Researcher: A proline flanked by cysteines marks this site on a bacterial DUF1610 domain-containing protein. The binder is a nanobody.

Target: MEEKEFEESKNIKFKCPNCGSLQRDDVVFLCNKCNQSEMLYKDGVYMCPSCLKPGENFECLRCGSKEVVMKIKE

Starting binder: QVKLQESGGGLVQPGGSLRLSCASSVPLSNIFYMGWYRQAPGKQRELVAGIYIRGLLEYADSVKGRFTISRDDAKNTVFLQMNSLTTEDTAVYYCNAELESGLTLIDYWGQGTQVTVSS

The predicted pose of the binder on its target:
């Protein structure tokens, strides 16, 4: 992981509608097309490294909700 | 897009109360999160209270027990009841709505309403 990409990922806030703000370790990235949960952080968003486009959702490990979204901190 | 209109600000003495309103141009069921932020002169904008689409509430520590956020879906309006006000609550209060765009949230802001707590 390049140092710039790592620092940009620290500017991401994840939110669960049931649990509120989440840490990165509380979130699983889901890509239904590639059947994988690995993610690439690029240009301010999380992407499937195979599809090179945003995945379909994130899942909250605290409650299992697939309605987790992200927000870029300024 | 989404328009937010605040009202209810004004001048109040310490210990007093105010209720702020934020009317939304879209149904609240379409909004992932609504919040109240405030900004005093020379300070950064800070979260005061928020409500998630599923009903979870958030409060800044400095307002817990004194402020209450609520919503009325029929009126497309979110409220902030502010009790036991002190001069440190003096600020412009902004309504914020966060709506989903794909997997990210997009902010919309109102124009702000002034709250002044002064003898």
């Amino acid at each position: 992981m390049e140092e710039k990409e790592f620092e940009e990922s620290k500017n991401i806030k994840f939110k669960c509608p049931n649990c509120g703000s989440l840490q990165r370790d509380d979130v699983v990235f889901l890509c239904n097309k590639c059947n994988q949960s690995e993610m690439l952080y690029k240009d301010g968003v999380y992407m499937c490294p195979s599809c090179l486009k945003p995945g379909e959702n994130f899942e909250c490990l605290r409650c299992g909700s697939k309605e987790v979204v992200m927000k870029i901190k300024e | 897009q989404v328009k937010l209109q605040e009202s209810g600000g004004g001048l109040v003495q310490p210990g007093g109360s105010l209720r702020l309103s934020c009317a939304s141009s879209v149904p609240l069921s379409n909004i992932f999160y609504m919040g109240w932020y405030r900004q005093a002169p020379g300070k950064q904008r800070e979260l005061v209270a928020g409500i998630y689409i599923r009903g979870l509430l958030e409060y800044a520590d400095s307002v817990k027990g004194r402020f209450t956020i609520s919503r009325d879906d029929a009126k497309n309006t979110v409220f902030l009841q502010m009790n036991s006000l002190t001069t440190e609550d003096t600020a412009v209060y902004y309504c914020n709505a966060e709506l989903e765009s794909g997997l990210t949230l997009i902010d919309y802001w109102g124009q702000g309403t002034q709250v002044t707590v002064s003898s």

Modeller: Structures and binding effects here, however plausible, are computed rather than measured. Numbering runs sequentially along each chain, without antibody conventions. Each variant is compared with the incumbent, the best design so far.

Researcher: Binder Tyr52 in CDR2 packs on target Lys15 and Gly20, and Glu100 in CDR3 on target Val69. Would you expect Tyr52 to Ile with Glu100 to Ile to destabilise the complex?

Modeller: Yes, likely severely. No reliable pose emerges. Branched isoleucine may poorly mimic a flat ring, though either replacement could be responsible.

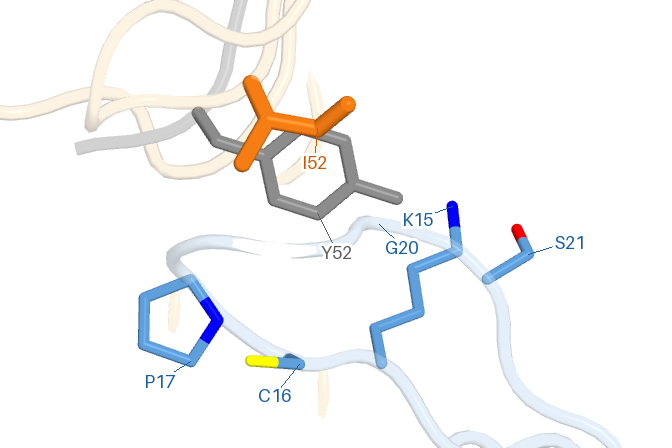
Tyr52 to Ile near target Lys15 and Gly20, with the old side chain gray, the new orange and target residues blue. Only one of the repeated predictions is pictured each time, with dashes for its possible hydrogen bonds; the description keeps to bonds found in a majority of the models.

Researcher: Leu103 in CDR3 touches target Glu56, Asn57 and Phe58, and hydrogen-bonds backbone to backbone with Met70. Which way does Leu103 to Ile with Glu100 to Leu shift affinity?

Modeller: Predicted affinity hardly moves, so the incumbent stays. Ile103 keeps that bond and packs on target Glu56 and Met70. Leu100 still meets Val69, suggesting this contact needs no charge.

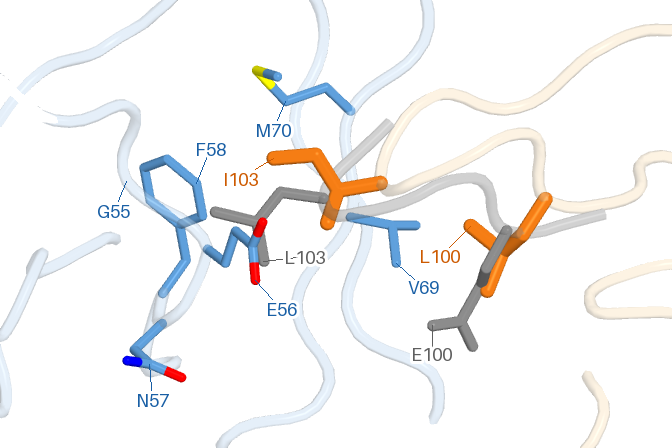
Leu103 to Ile and Glu100 to Leu near target Glu56, Val69 and Met70.

Researcher: In CDR3, Leu105 lies against target Val69 and Lys71 and bonds to Met70's backbone, while Asp107 salt-bridges Lys71. With Leu105 to Phe and Asp107 to Asn, would binding remain the same?

Modeller: No, it is predicted to fall sharply, with no dependable pose. Asparagine lacks the charge, and phenylalanine may crowd the target's strand.

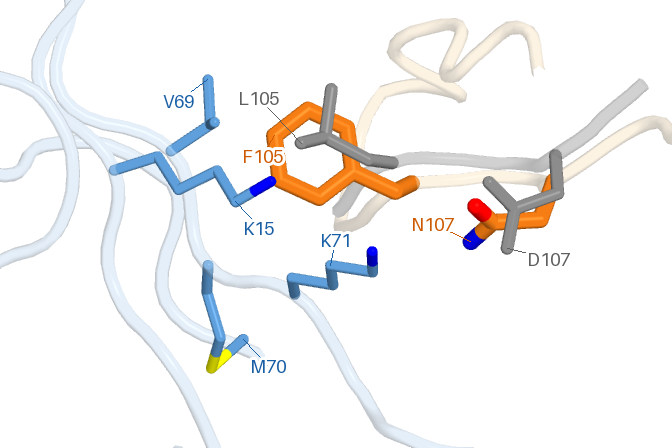
Leu105 to Phe and Asp107 to Asn near target Val69, Met70 and Lys71.

Researcher: Also in CDR3, Glu98 salt-bridges target Lys15 and Lys71, and Thr104 grazes Met70. Characterise the effect of Glu98 to Asp with Thr104 to Asp.

Modeller: Unfavourable: modelled binding suffers and the pose is uncertain. The shorter Asp98 may not reach both lysines.

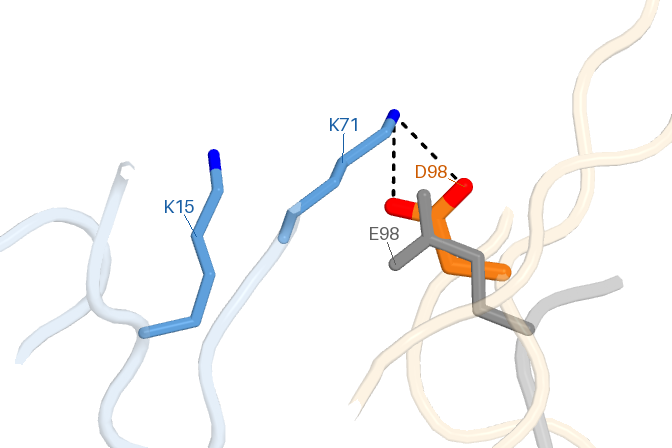
Glu98 to Asp near target Lys15 and Lys71.

Researcher: Leu56 in CDR2 touches only target Cys19, and Leu103 sits by target Glu56, Asn57 and Phe58. What's the outcome of Leu56 to Tyr with Leu103 to Trp?

Modeller: A predicted improvement, and both carry forward. Tyr56 covers target Asn18, Cys19 and Gly20, while Trp103 spans target Val45, Pro54, Glu56, Met70 and Ile72. Binder Tyr52 gains Pro17, and Thr104 bonds to Met70's backbone as Leu105 lets go of it. Both rings probably bury more surface, but their contributions are inseparable.

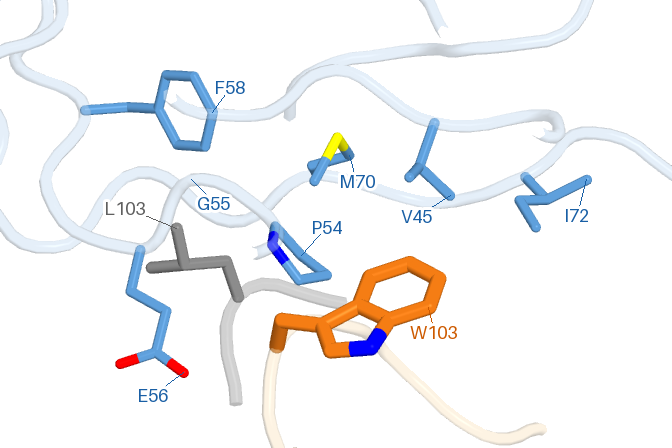
Leu103 to Trp near target Val45, Pro54, Met70 and Ile72.

Researcher: Tyr52 and Tyr56 now cover much of the target from Lys15 to Gly20. True or false: Tyr52 to Asp with Tyr56 to Gly binds less tightly?

Modeller: True, far less in the prediction, with no convincing pose. Removing both rings presumably leaves that loop uncovered.

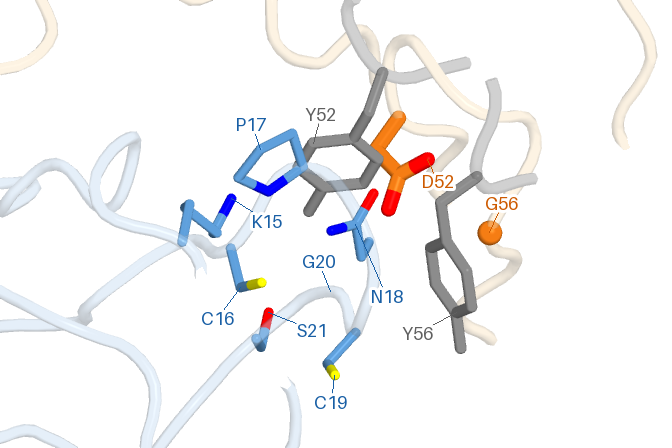
Tyr52 to Asp and Tyr56 to Gly near target Pro17, Cys19 and Gly20.

Researcher: Phe32 in CDR1 packs on target Lys15, Pro17 and Val69, sharing the first two with Tyr52. Would Phe32 to Arg with Tyr52 to Gly destabilise the complex?

Modeller: Yes, it likely would. Arg32 bonds to target Glu67's backbone, and Gly52 makes no lasting contact. Binder Tyr33 picks up Lys15, Cys16 and Pro17, apparently without making up for the missing rings.

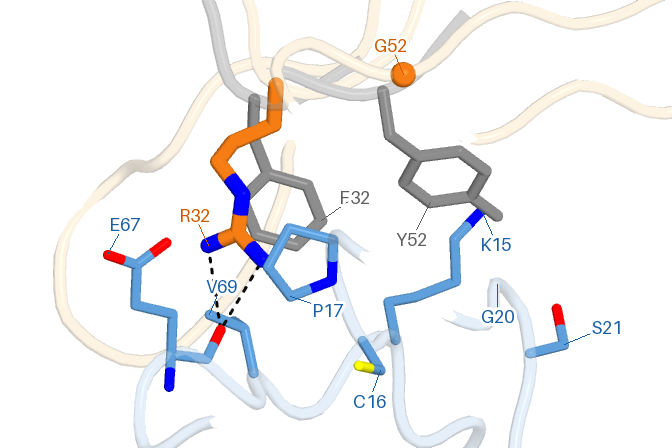
Phe32 to Arg and Tyr52 to Gly near target Lys15, Pro17 and Glu67.

Researcher: Tyr56 covers target Asn18 to Gly20, and Glu98 holds both lysines. Predict the affinity shift for Tyr56 to Thr with Glu98 to Asp.

Modeller: Steeply downward, as modelled. Thr56 reaches only Asn18, bonding to its backbone. Asp98 keeps Lys71 but loses Lys15, and binder Asp107 loses its salt bridge. Both side chains seem too short.

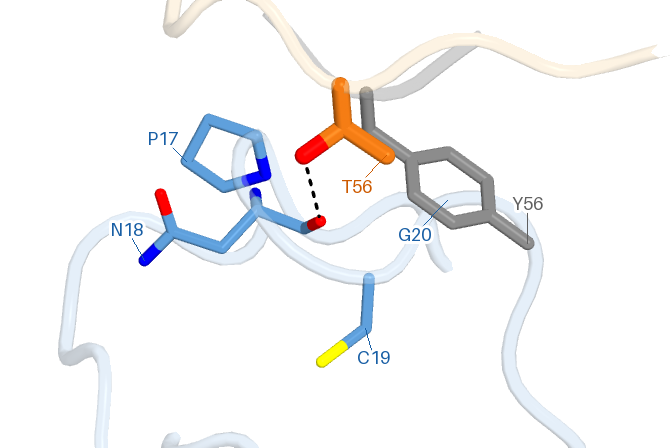
Tyr56 to Thr near target Asn18, Cys19 and Gly20.

Researcher: Thr104 bonds to target Met70's backbone, and Leu105 rests on Val69 and Lys71. Would Thr104 to Phe with Leu105 to Asp leave binding unchanged?

Modeller: No, a large decrease is predicted, without a trustworthy pose. Phenylalanine has no hydroxyl for that bond, and aspartate probably suits the nonpolar valine poorly.

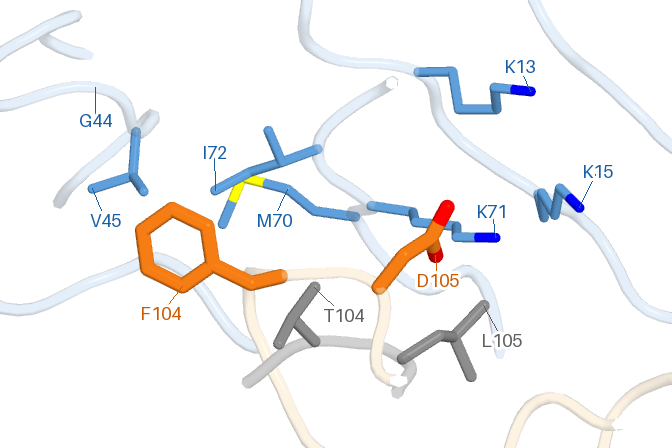
Thr104 to Phe and Leu105 to Asp, laid onto the incumbent's pose, near target Met70 and Lys71.

Researcher: Phe32 sits on target Lys15, Pro17 and Val69, and Asp107 pairs with Lys71. How would you characterise Phe32 to Asp with Asp107 to Ser?

Modeller: Very unfavourable for computed binding, and the pose is unresolved. Giving up both nonpolar packing and a charge pair could explain it.

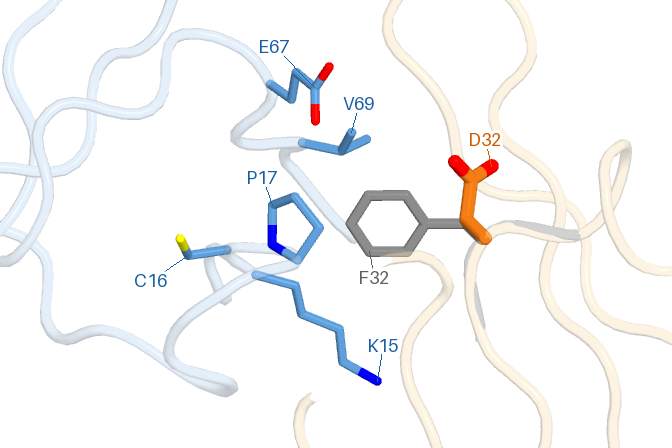
Phe32 to Asp, laid onto the incumbent's pose, near target Lys15, Pro17 and Val69.

Researcher: Tyr33 in CDR1 just brushes target Lys15, as Ile53 in CDR2 does Pro17. What comes of Tyr33 to Phe with Ile53 to Leu?

Modeller: A reduction in predicted binding. Neither new residue touches the target consistently, and such marginal contacts don't explain the loss.

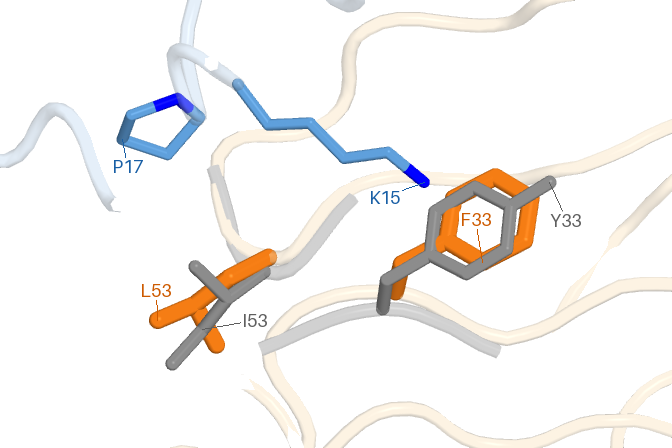
Tyr33 to Phe and Ile53 to Leu near target Lys15 and Pro17.

Researcher: Tyr52 and Tyr56 both meet target Gly20. True or false: Tyr52 to His with Tyr56 to Trp loosens binding?

Modeller: True, and greatly, in the prediction. No credible pose appears. Both remain aromatic, so ring size or polarity may matter at one or both positions.

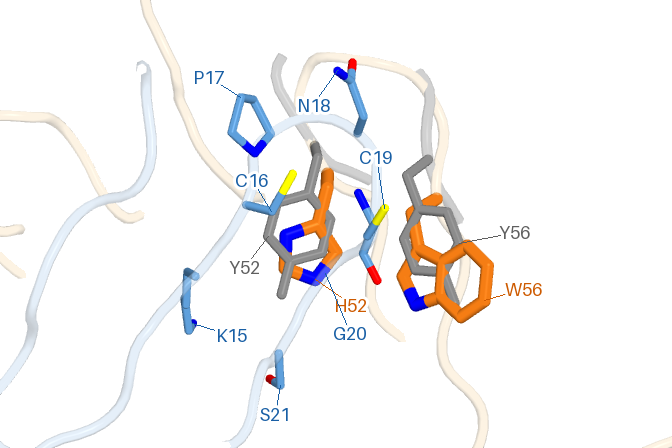
Tyr52 to His and Tyr56 to Trp near target Pro17, Asn18 and Gly20.

Researcher: Arg54 in CDR2 packs on target Pro17 and Asn18 and salt-bridges Glu67, while Glu100 touches Val69. Would you expect Arg54 to Tyr with Glu100 to Lys to destabilise the complex?

Modeller: No, it is likely stabilised, and this becomes the incumbent. Tyr54 packs on Pro17 and Glu67 and hydrogen-bonds to the latter, while Lys100 keeps Val69. The ring may suit proline, and lysine the nearby target Glu67, but neither is tested alone.

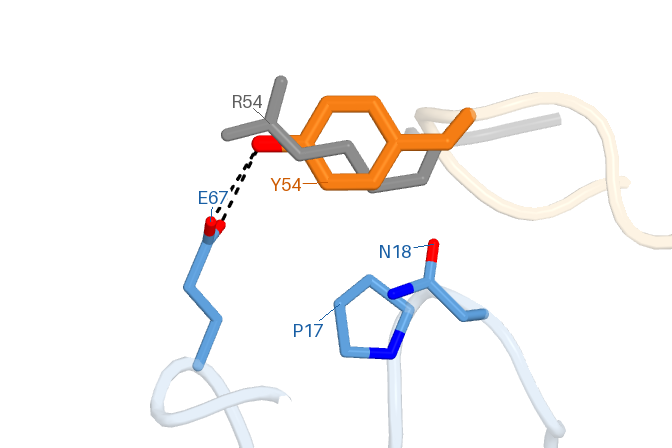
Arg54 to Tyr near target Pro17, Asn18 and Glu67.

Researcher: Phe32 and Lys100 share target Val69. Where does Phe32 to Val with Lys100 to Asp send affinity?

Modeller: Likely far downward, with no settled pose. Valine offers less surface than phenylalanine, and aspartate may be too short to pack as glutamate, leucine and lysine do at 100.

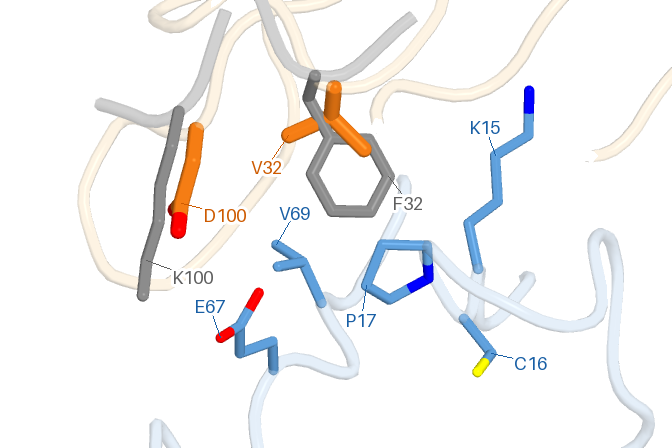
Phe32 to Val and Lys100 to Asp near target Pro17, Glu67 and Val69.

Researcher: Tyr54 engages target Pro17 and Glu67, and Asp107 engages Lys71. Would binding stay the same after Tyr54 to Ser with Asp107 to Lys?

Modeller: No, it is expected to drop heavily, and the pose is unclear. Serine probably lacks reach, and Lys107 could repel target Lys71.

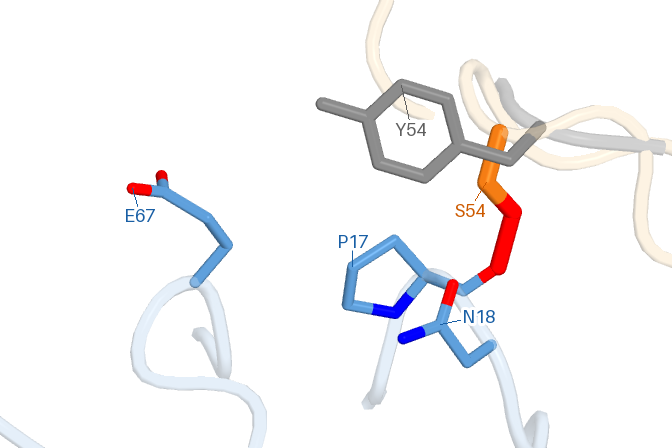
Tyr54 to Ser near target Pro17 and Glu67.

Researcher: Tyr52 touches target Lys15, Pro17 and Gly20, and Thr104 bonds to Met70. Characterise Tyr52 to Leu with Thr104 to Ser.

Modeller: Strongly unfavourable for predicted binding. Leu52 keeps Pro17 and Gly20 but misses Lys15. Ser104 touches target Ile72 instead of bonding to Met70, though Leu105 regains its backbone bond. Either smaller side chain may loosen the fit.

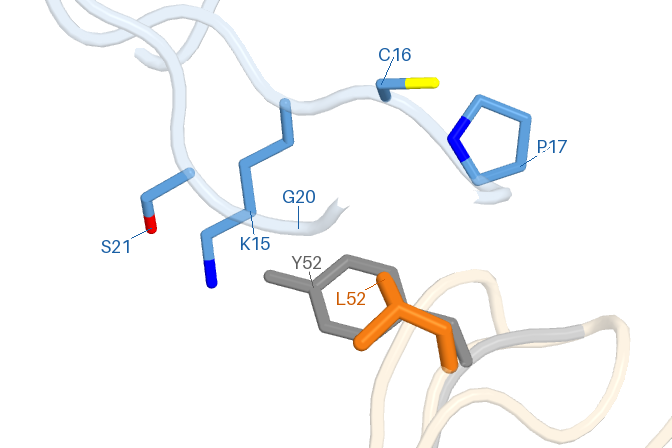
Tyr52 to Leu near target Lys15, Pro17 and Gly20.

Researcher: Tyr54 hydrogen-bonds to target Glu67, as Thr104 does to Met70. What's the outcome of Tyr54 to Leu with Thr104 to Ser?

Modeller: A large predicted reduction. Leu54 retains only Pro17, and Ser104 scarcely meets Val69 and Met70. Binder Lys100 gains a salt bridge to Glu67 and Trp103 a backbone bond to Met70, seemingly too little compensation. Ser104 recurs here, so it may account for both drops.

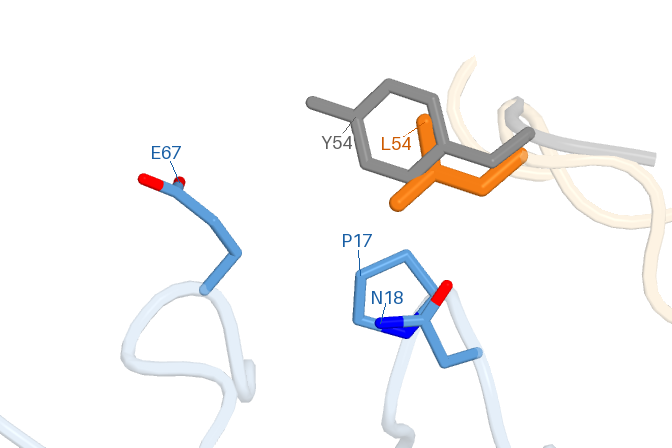
Tyr54 to Leu near target Pro17 and Glu67.

Researcher: Phe32 covers target Lys15, Pro17 and Val69, and Trp103 the patch around Val45 and Ile72. True or false: Phe32 to Gln with Trp103 to Gln binds less tightly?

Modeller: True, much less, as computed. Gln32 holds no stable contact. Gln103 touches target Phe58 and bonds to the backbones of Gly55 and Met70, but leaves Val45, Pro54 and Ile72. Polar bonds apparently cannot replace the packing.

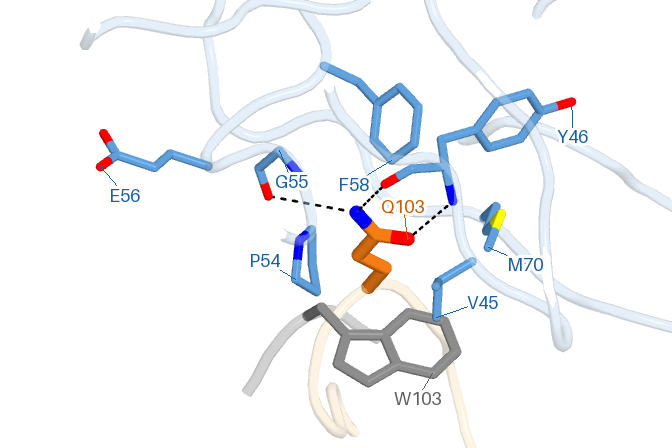
Trp103 to Gln near target Val45, Gly55, Phe58 and Met70.

Researcher: Starting from those same contacts, would Phe32 to Ile with Trp103 to Ile destabilise the complex?

Modeller: Yes, likely by a wide margin. Ile32 only skims Pro17. Ile103 meets target Glu56, Phe58 and Met70, again missing Val45, Pro54 and Ile72, and Thr104 loses its bond. Hydrophobicity without a ring's breadth seems insufficient.

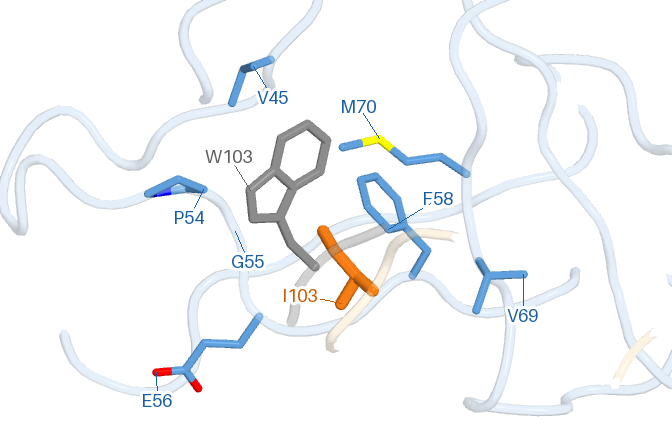
Trp103 to Ile near target Val45, Glu56, Phe58 and Met70.

Researcher: Which design is best overall?

Modeller: The one carrying Arg54 to Tyr, Leu56 to Tyr, Glu100 to Lys and Leu103 to Trp. It is predicted to bind far better than the start, with moderate confidence in its interface.

Final binder: QVKLQESGGGLVQPGGSLRLSCASSVPLSNIFYMGWYRQAPGKQRELVAGIYIYGYLEYADSVKGRFTISRDDAKNTVFLQMNSLTTEDTAVYYCNAELKSGWTLIDYWGQGTQVTVSS

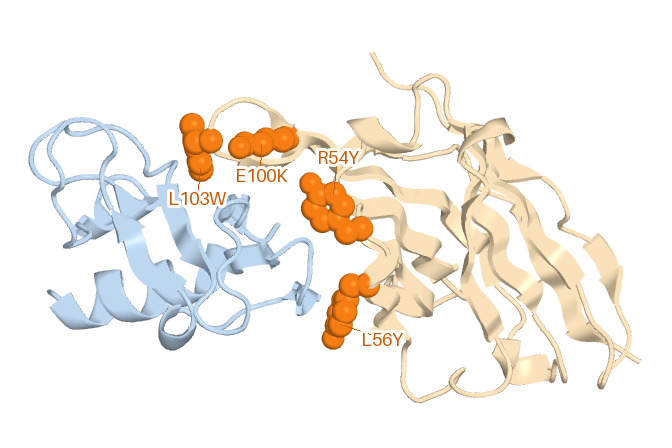
The final complex, with the target pale blue, the binder pale orange and side chains differing from the start as orange spheres.

Researcher: What does this target want?

Modeller: The predictions favour rings around the target's Pro17 loop: binder Phe32, Tyr52, Tyr56 and Tyr54, which also bonds to Glu67. They favour broad Trp103 against target Val45, Pro54, Met70 and Ile72, Thr104 bonding to Met70's backbone, and Leu105 on Val69. Long, acidic Glu98 reaches both target Lys15 and Lys71, with Asp107 also pairing with Lys71. Position 100 is more tolerant, with lysine retained.

Since every replacement comes paired, individual preferences are inferences. Still, the predictions advise against shrinking the rings or swapping them casually, shortening Glu98, replacing Thr104 or Leu105, or removing the negative charge at 107.